# Reading a nanobody interface on a DUF4242 protein

The starting design is a 119-residue nanobody that sets its three CDR loops against a helix and the neighboring loops of a bacterial DUF4242 domain-containing protein. Every structure and every effect on binding here is computed, not measured.

Target sequence: MPRYVVERDLPDAGKLSSSDLQGISQKSCDVLEQLGPKVQWVESYVTDDKVYCVYISPDETLIRKHAELGEFPVTSIKEVKTIIDPTTAE

Starting nanobody: EVQLLESGGGLVQPGGSLRLSCAASGRTFLALTMAWFRQAPGKERELVSEIDLGGSTNYADSVKGRFTISRDNSKNTLYLQMNSLKPEDTAVYYCNAGAYSGGRREDYWGQGTLVTVSS

Residues are numbered sequentially along each chain, not by an antibody scheme. In the binder's CDR1, Leu30 rests against target Lys27 and Phe72, and Leu32 against target Leu16. CDR2 faces the helix: its Asp52 hydrogen-bonds to target Ser19 and lies against target Asp20, its Leu53 covers target Gly23 and Ile24, and its Gly54 makes a backbone-to-backbone hydrogen bond with target Ser19. In CDR3, Tyr100 lies on target Leu10 and Pro11 and hydrogen-bonds to the backbone of that proline, which binder Arg105 also touches. This is our first working design.

## Asp52Arg/Arg105Met

Does Asp52Arg/Arg105Met improve, impair or maintain binding? It likely impairs it, the prediction says.

Binder Asp52 sits near the like-charged target Asp20, so arginine looks attractive on paper. But the swap removes the carboxylate that bonds to target Ser19, while the second mutation replaces a side chain resting on target Pro11. The variant cannot be placed reliably, and either change could be responsible. We keep the starting design.

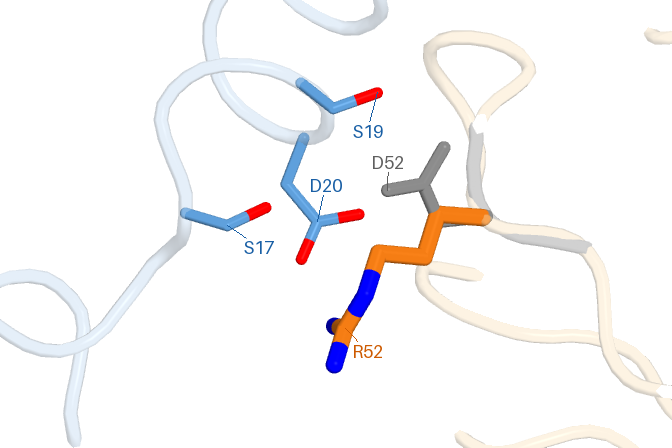
Asp52Arg is laid onto the earlier pose near target Ser17, Ser19 and Asp20, with the old side chain gray, the new one orange and target residues blue. The close-ups each come from a single predicted structure, whose polar contacts are dashed; only those that persist from model to model count as bonds in the text.

## Phe29Met/Ser56Lys

Is the Phe29Met/Ser56Lys variant going to bind the target worse? No, it is predicted to bind better.

Before and after, binder position 29 in CDR1 only grazes target Glu71, and position 56 in CDR2 only brushes target Ser19. Methionine is more flexible than phenylalanine and lysine adds a positive charge, but the contacts do not explain the gain. Both mutations enter the working design.

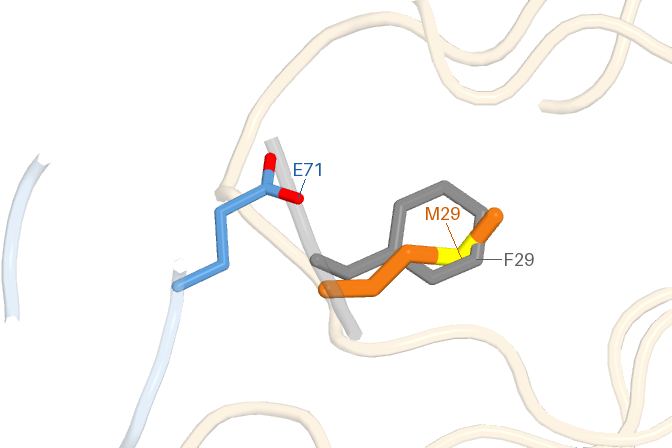
Phe29Met is shown beside target Glu71.

## Leu53Ile

True or false: would Leu53Ile boost affinity for the target? True, computed affinity goes up sharply.

Leucine covers target Gly23 and Ile24; isoleucine keeps both and adds target Asp20. Elsewhere, the binder's framework Asn73 gains a backbone hydrogen bond to target Lys27. A glycine leaves a shallow hollow on a helix, and isoleucine, branching closer to its backbone, may fit this one more snugly. We carry it forward.

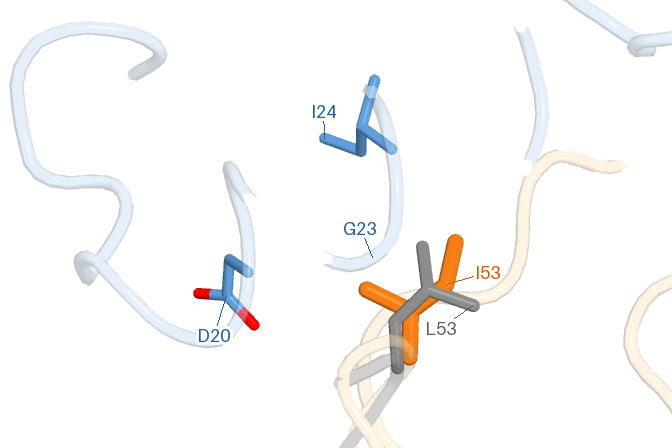
Leu53Ile is shown with target Asp20, Gly23 and Ile24.

## Ile53Pro

Would Ile53Pro hurt the binder's grip? Yes, it is expected to weaken binding greatly.

The side chain spanning target Asp20, Gly23 and Ile24 is gone, and no dependable pose emerges. Proline has less reach and restricts the backbone, so it may both uncover the helix and distort CDR2. Isoleucine stays.

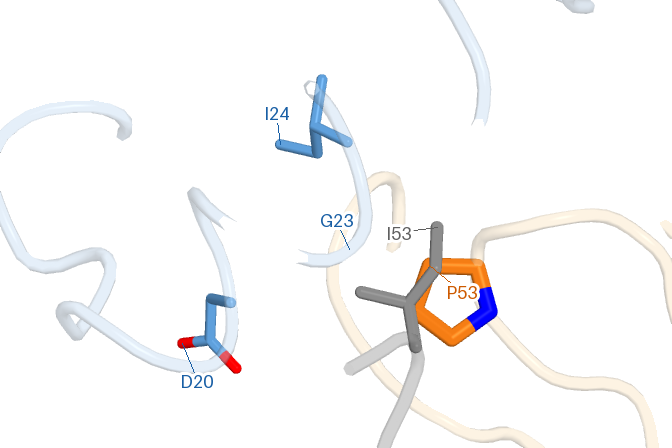
Ile53Pro appears beside target Asp20, Gly23 and Ile24.

## Gly54Leu

What is your estimate for Gly54Leu: stronger, weaker or unchanged binding? The prediction is much weaker.

In the working design, binder Gly54 just skims target Ser19, Gln22 and Gly23. Leucine presses against them, but binder Leu32 loses target Leu16, and binder Asp52 and Ile53 draw away from target Asp20. The added bulk seems to prop the binder off the helix, buying local contact at its neighbors' expense. We keep glycine.

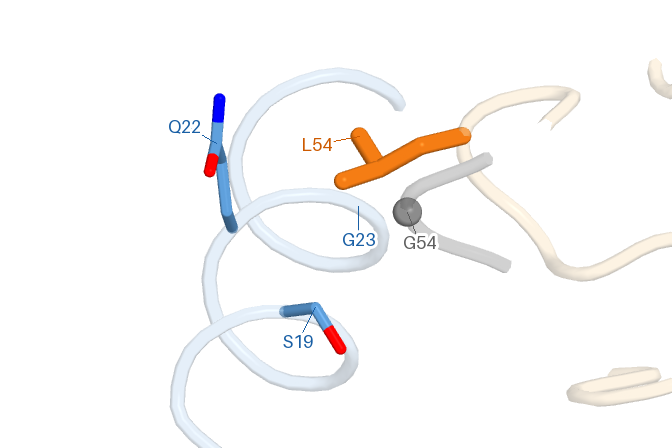
Gly54Leu is shown against target Ser19, Gln22 and Gly23.

## Asp52Lys

Will the Asp52Lys variant bind worse? Yes, far worse in the prediction.

Here the charge reversal comes alone, and no convincing complex results. Lysine could in principle pair with target Asp20, but its side chain cannot accept a hydrogen bond from target Ser19. A short acceptor may therefore matter more than relief of the repulsion, which fits the arginine variant too. Aspartate stays.

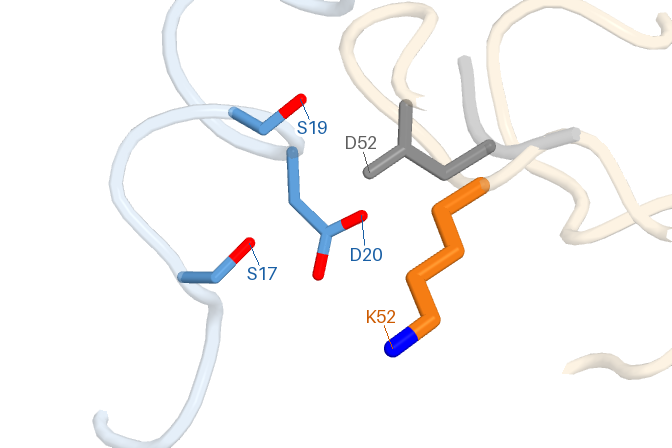
Asp52Lys is laid onto the earlier pose near target Ser17, Ser19 and Asp20.

## Gly54Asn

Is it true that Gly54Asn raises affinity? No, modelled affinity drops steeply.

Glycine's light touch on the helix gives way to hydrogen bonds with the backbone of target Phe72 and Val74, plus contact with target Pro73. These belong to a different pose, so they are not additions to the old interface. As with leucine, the original arrangement apparently lacks room for a side chain, and we leave the mutation behind.

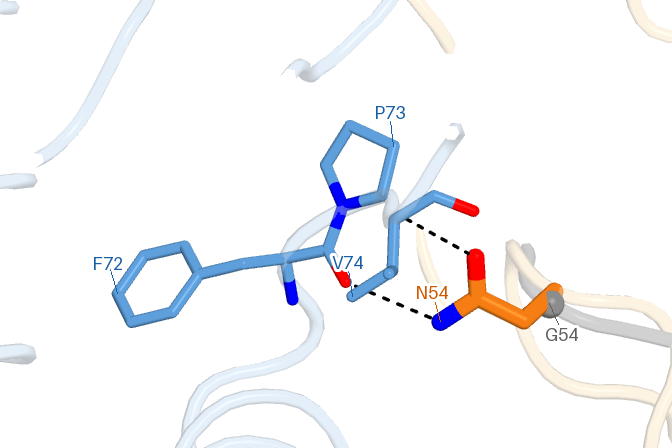
Gly54Asn is shown with target Phe72, Pro73 and Val74, the old binder laid onto the new pose.

## Leu30Met/Gly54Glu

Would Leu30Met/Gly54Glu loosen the binder's hold? Yes, predicted binding is far weaker.

Methionine replaces the leucine lying on target Lys27 and Phe72, and glutamate puts bulk and charge where glycine skims the helix. The variant's placement is uncertain. The other results at binder position 54 make glutamate a suspect, though methionine's share is unknown. Neither is kept.

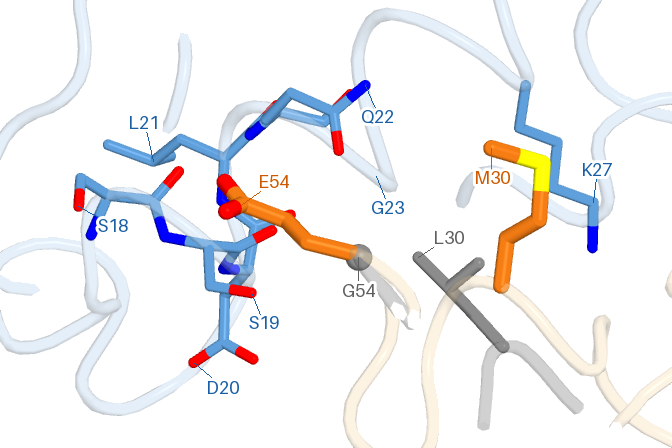
Leu30Met/Gly54Glu is laid onto the earlier pose beside target Ser18 through Gly23 and Lys27.

## Met29Arg/Ile53Gln

Should Met29Arg/Ile53Gln help, harm or preserve binding? It is predicted to harm it severely.

Both hydrophobic side chains become polar, one near target Glu71 and the other over target Asp20, Gly23 and Ile24. No trustworthy pose supports a salt bridge from the arginine, and glutamine plausibly suits the largely nonpolar helix patch poorly. We cannot separate the effects, and the working design stands.

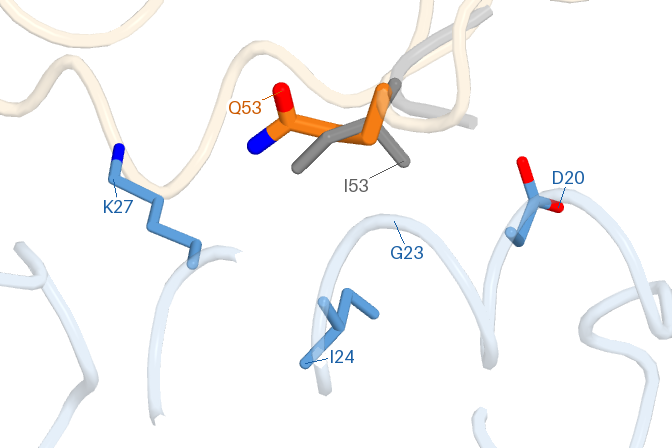
Ile53Gln is laid onto the earlier pose with target Asp20, Gly23, Ile24 and Lys27.

## Met29Asn

Is Met29Asn going to make binding worse? Yes, it is computed to be much worse.

Methionine makes only glancing contact with target Glu71, yet with asparagine the binder finds no clear placement. The contacts do not account for this. Since phenylalanine also serves here, a large hydrophobic residue may support the shape of CDR1. We retain methionine.

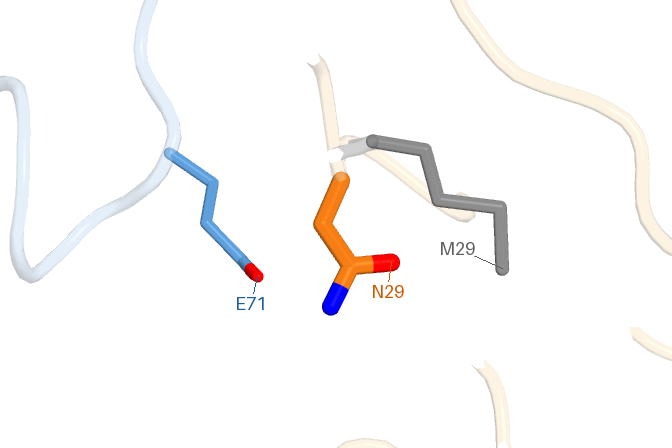
Met29Asn is laid onto the earlier pose near target Glu71.

## Ile53Val/Gly55Val

True or false: does Ile53Val/Gly55Val increase affinity? False, expected affinity falls a long way.

Valine keeps isoleucine's branching but offers one carbon less to target Asp20, Gly23 and Ile24. Binder Gly55 has no lasting target contact, though it may allow a turn that valine resists. Without a reliable pose, both explanations remain open, and we adopt neither mutation.

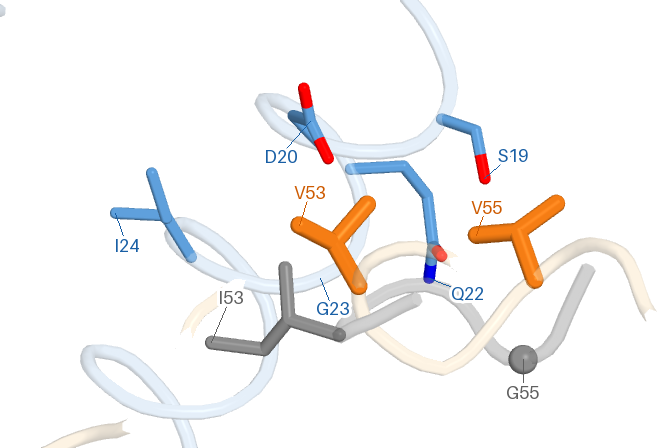
Ile53Val/Gly55Val is laid onto the earlier pose with target Ser19, Asp20, Gln22, Gly23 and Ile24.

## Leu30Ile/Tyr100Trp

Would Leu30Ile/Tyr100Trp hurt the grip? Yes, badly, according to the prediction.

These conservative-looking swaps leave the pose unresolved. Isoleucine changes the shape offered to target Lys27 and Phe72. Tryptophan brings a larger ring system and no hydroxyl to the spot where tyrosine meets target Leu10 and bonds to the backbone of target Pro11. Either could spoil a close fit, and both are dropped.

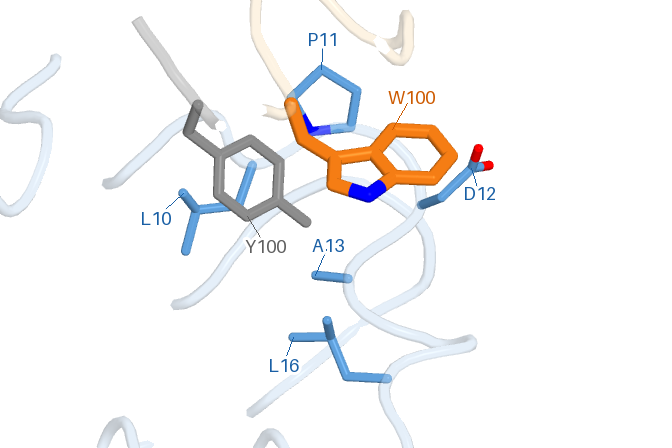
Tyr100Trp is laid onto the earlier pose beside target Leu10 through Ala13 and Leu16.

## Gly55Asp

Would you expect Gly55Asp to improve, impair or maintain binding? It is predicted to impair it greatly.

This glycine has no stable target contact to lose, yet the variant cannot be positioned with confidence. CDR2 may need glycine's backbone freedom here, a reading that also fits the variant carrying valine at this position. Glycine remains.

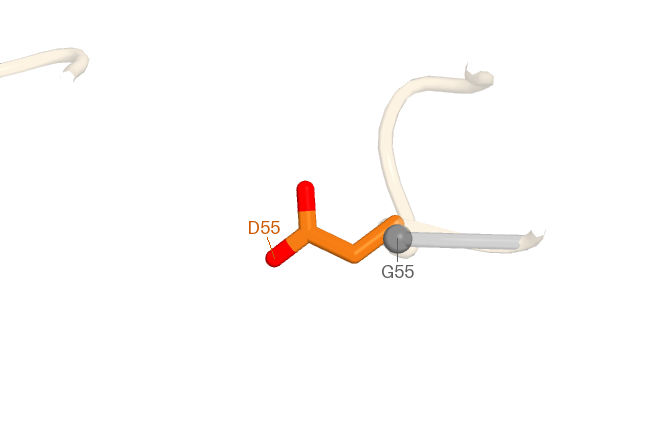
Gly55Asp is laid onto the earlier pose, with no target residue close enough to draw.

## Ile53Leu/Lys56Asn

Does the Ile53Leu/Lys56Asn variant bind worse? Yes, modelled binding is far worse.

Asparagine turns a faint contact with target Ser19 into a hydrogen bond, while leucine keeps target Gly23 and Ile24 but gives up Asp20. Because Leu53Ile alone brings a large gain, its reversal probably contributes, and the new bond does not rescue the pair. The working design is unchanged.

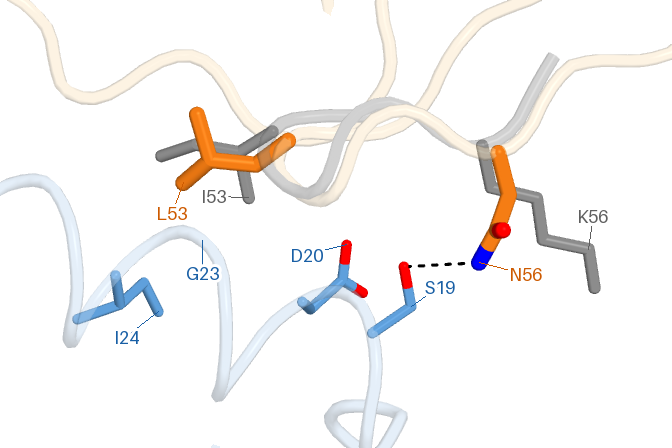
Ile53Leu/Lys56Asn is shown with target Ser19, Asp20, Gly23 and Ile24.

## Tyr100Phe/Gly103Trp

Is it true that Tyr100Phe/Gly103Trp boosts affinity? No, predicted affinity goes down sharply.

Phenylalanine keeps the ring but lacks the hydroxyl, the likely donor to the backbone of target Pro11. Tryptophan adds great bulk where binder Gly103 scarcely meets that proline. No firm pose is found, so a lost bond, crowding or both may be at work. We keep neither.

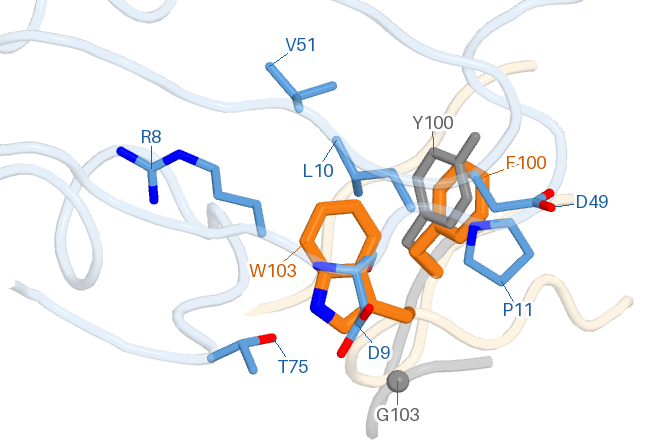
Tyr100Phe/Gly103Trp is laid onto the earlier pose near target Arg8 through Pro11, Asp49, Val51 and Thr75.

## Gly54Thr/Tyr100Leu

Would Gly54Thr/Tyr100Leu weaken the binder's hold? Yes, the computed loss is large.

Threonine puts a branched side chain where glycine passes close to the target helix. Leucine removes both ring and hydroxyl from the contact with target Leu10 and Pro11. The complex is poorly defined, and since other changes at binder position 54 are damaging alone, we cannot isolate tyrosine's worth. Both mutations are set aside.

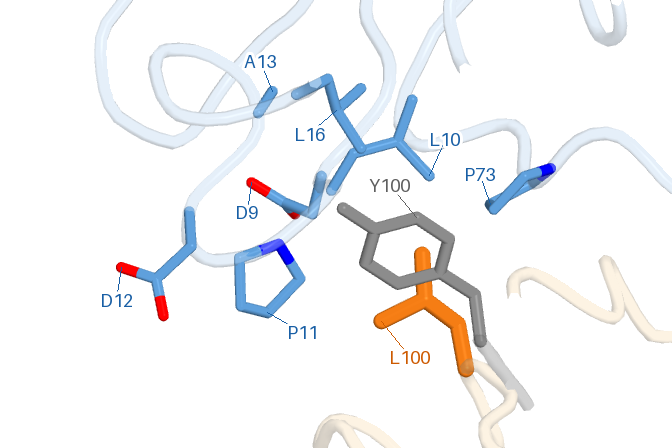
Tyr100Leu is laid onto the earlier pose with target Asp9 through Ala13, Leu16 and Pro73.

## Leu32Ile/Gly98Leu

What is your estimate for Leu32Ile/Gly98Leu: stronger, weaker or unchanged binding? The prediction is stronger.

In the working design, binder Leu32 touches target Leu16 and Ile24; isoleucine holds these and also reaches target Asp20. Position 98 in CDR3 makes no consistent target contact as either glycine or leucine. Fuller packing on the helix is a plausible cause, though leucine might also steady CDR3. Both mutations are carried forward.

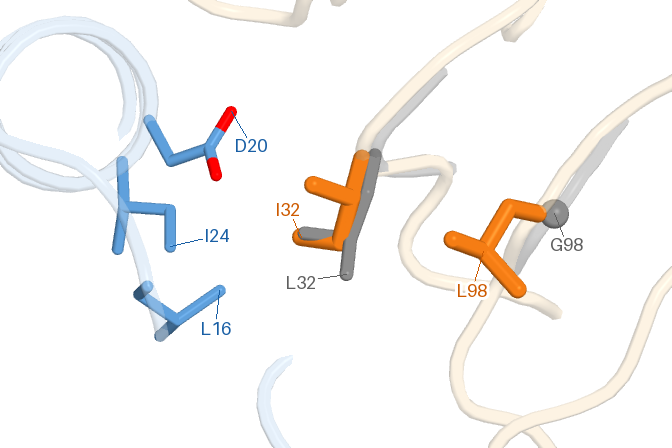
Leu32Ile/Gly98Leu is shown with target Leu16, Asp20 and Ile24.

## Phe29Met/Leu32Ile/Leu53Ile/Ser56Lys/Gly98Leu

Together these mutations give the best design overall. It is predicted to bind far better than the start, with moderate confidence in the modelled interface.

Final nanobody: EVQLLESGGGLVQPGGSLRLSCAASGRTMLAITMAWFRQAPGKERELVSEIDIGGKTNYADSVKGRFTISRDNSKNTLYLQMNSLKPEDTAVYYCNALAYSGGRREDYWGQGTLVTVSS

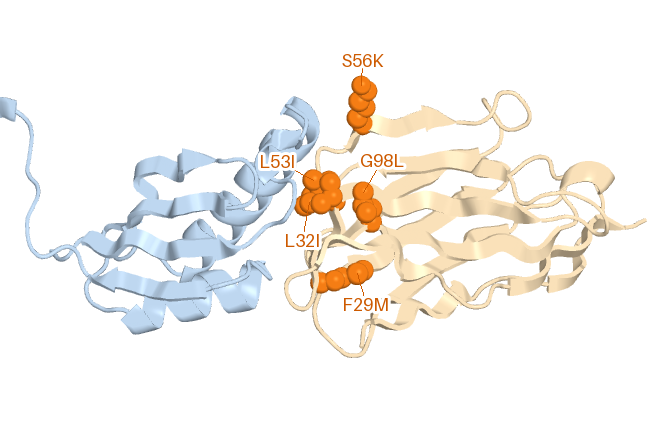
The final complex is shown with the target pale blue, the binder pale orange and side chains that differ from the start as orange spheres.

So what does this target want from a binder? The predictions favor branched hydrophobic side chains against target Leu16, Asp20, Gly23 and Ile24. Isoleucine at binder position 53 has the clearest support, while isoleucine at 32 is supported only alongside leucine at 98. Next to them, binder Asp52 is favored for bonding to target Ser19 despite the nearby negative charge.

On one flank, the favored design keeps Tyr100 on target Leu10 and Pro11, although its replacements all come paired with other mutations, and its Arg105 bonds to the backbone of target Asp12. On the other, binder Leu30 lies on target Phe72 and binder Thr28 on target Glu71, while framework Asn73 and Asn76 hydrogen-bond to target Lys27 and Glu71, respectively.

Within the binder, the predictions argue against a long positive side chain at 52, proline or a return to leucine at 53, and a small polar residue at 29. They favor keeping position 29 hydrophobic and positions 54 and 55 as glycine, even though these residues make little or no contact with the target.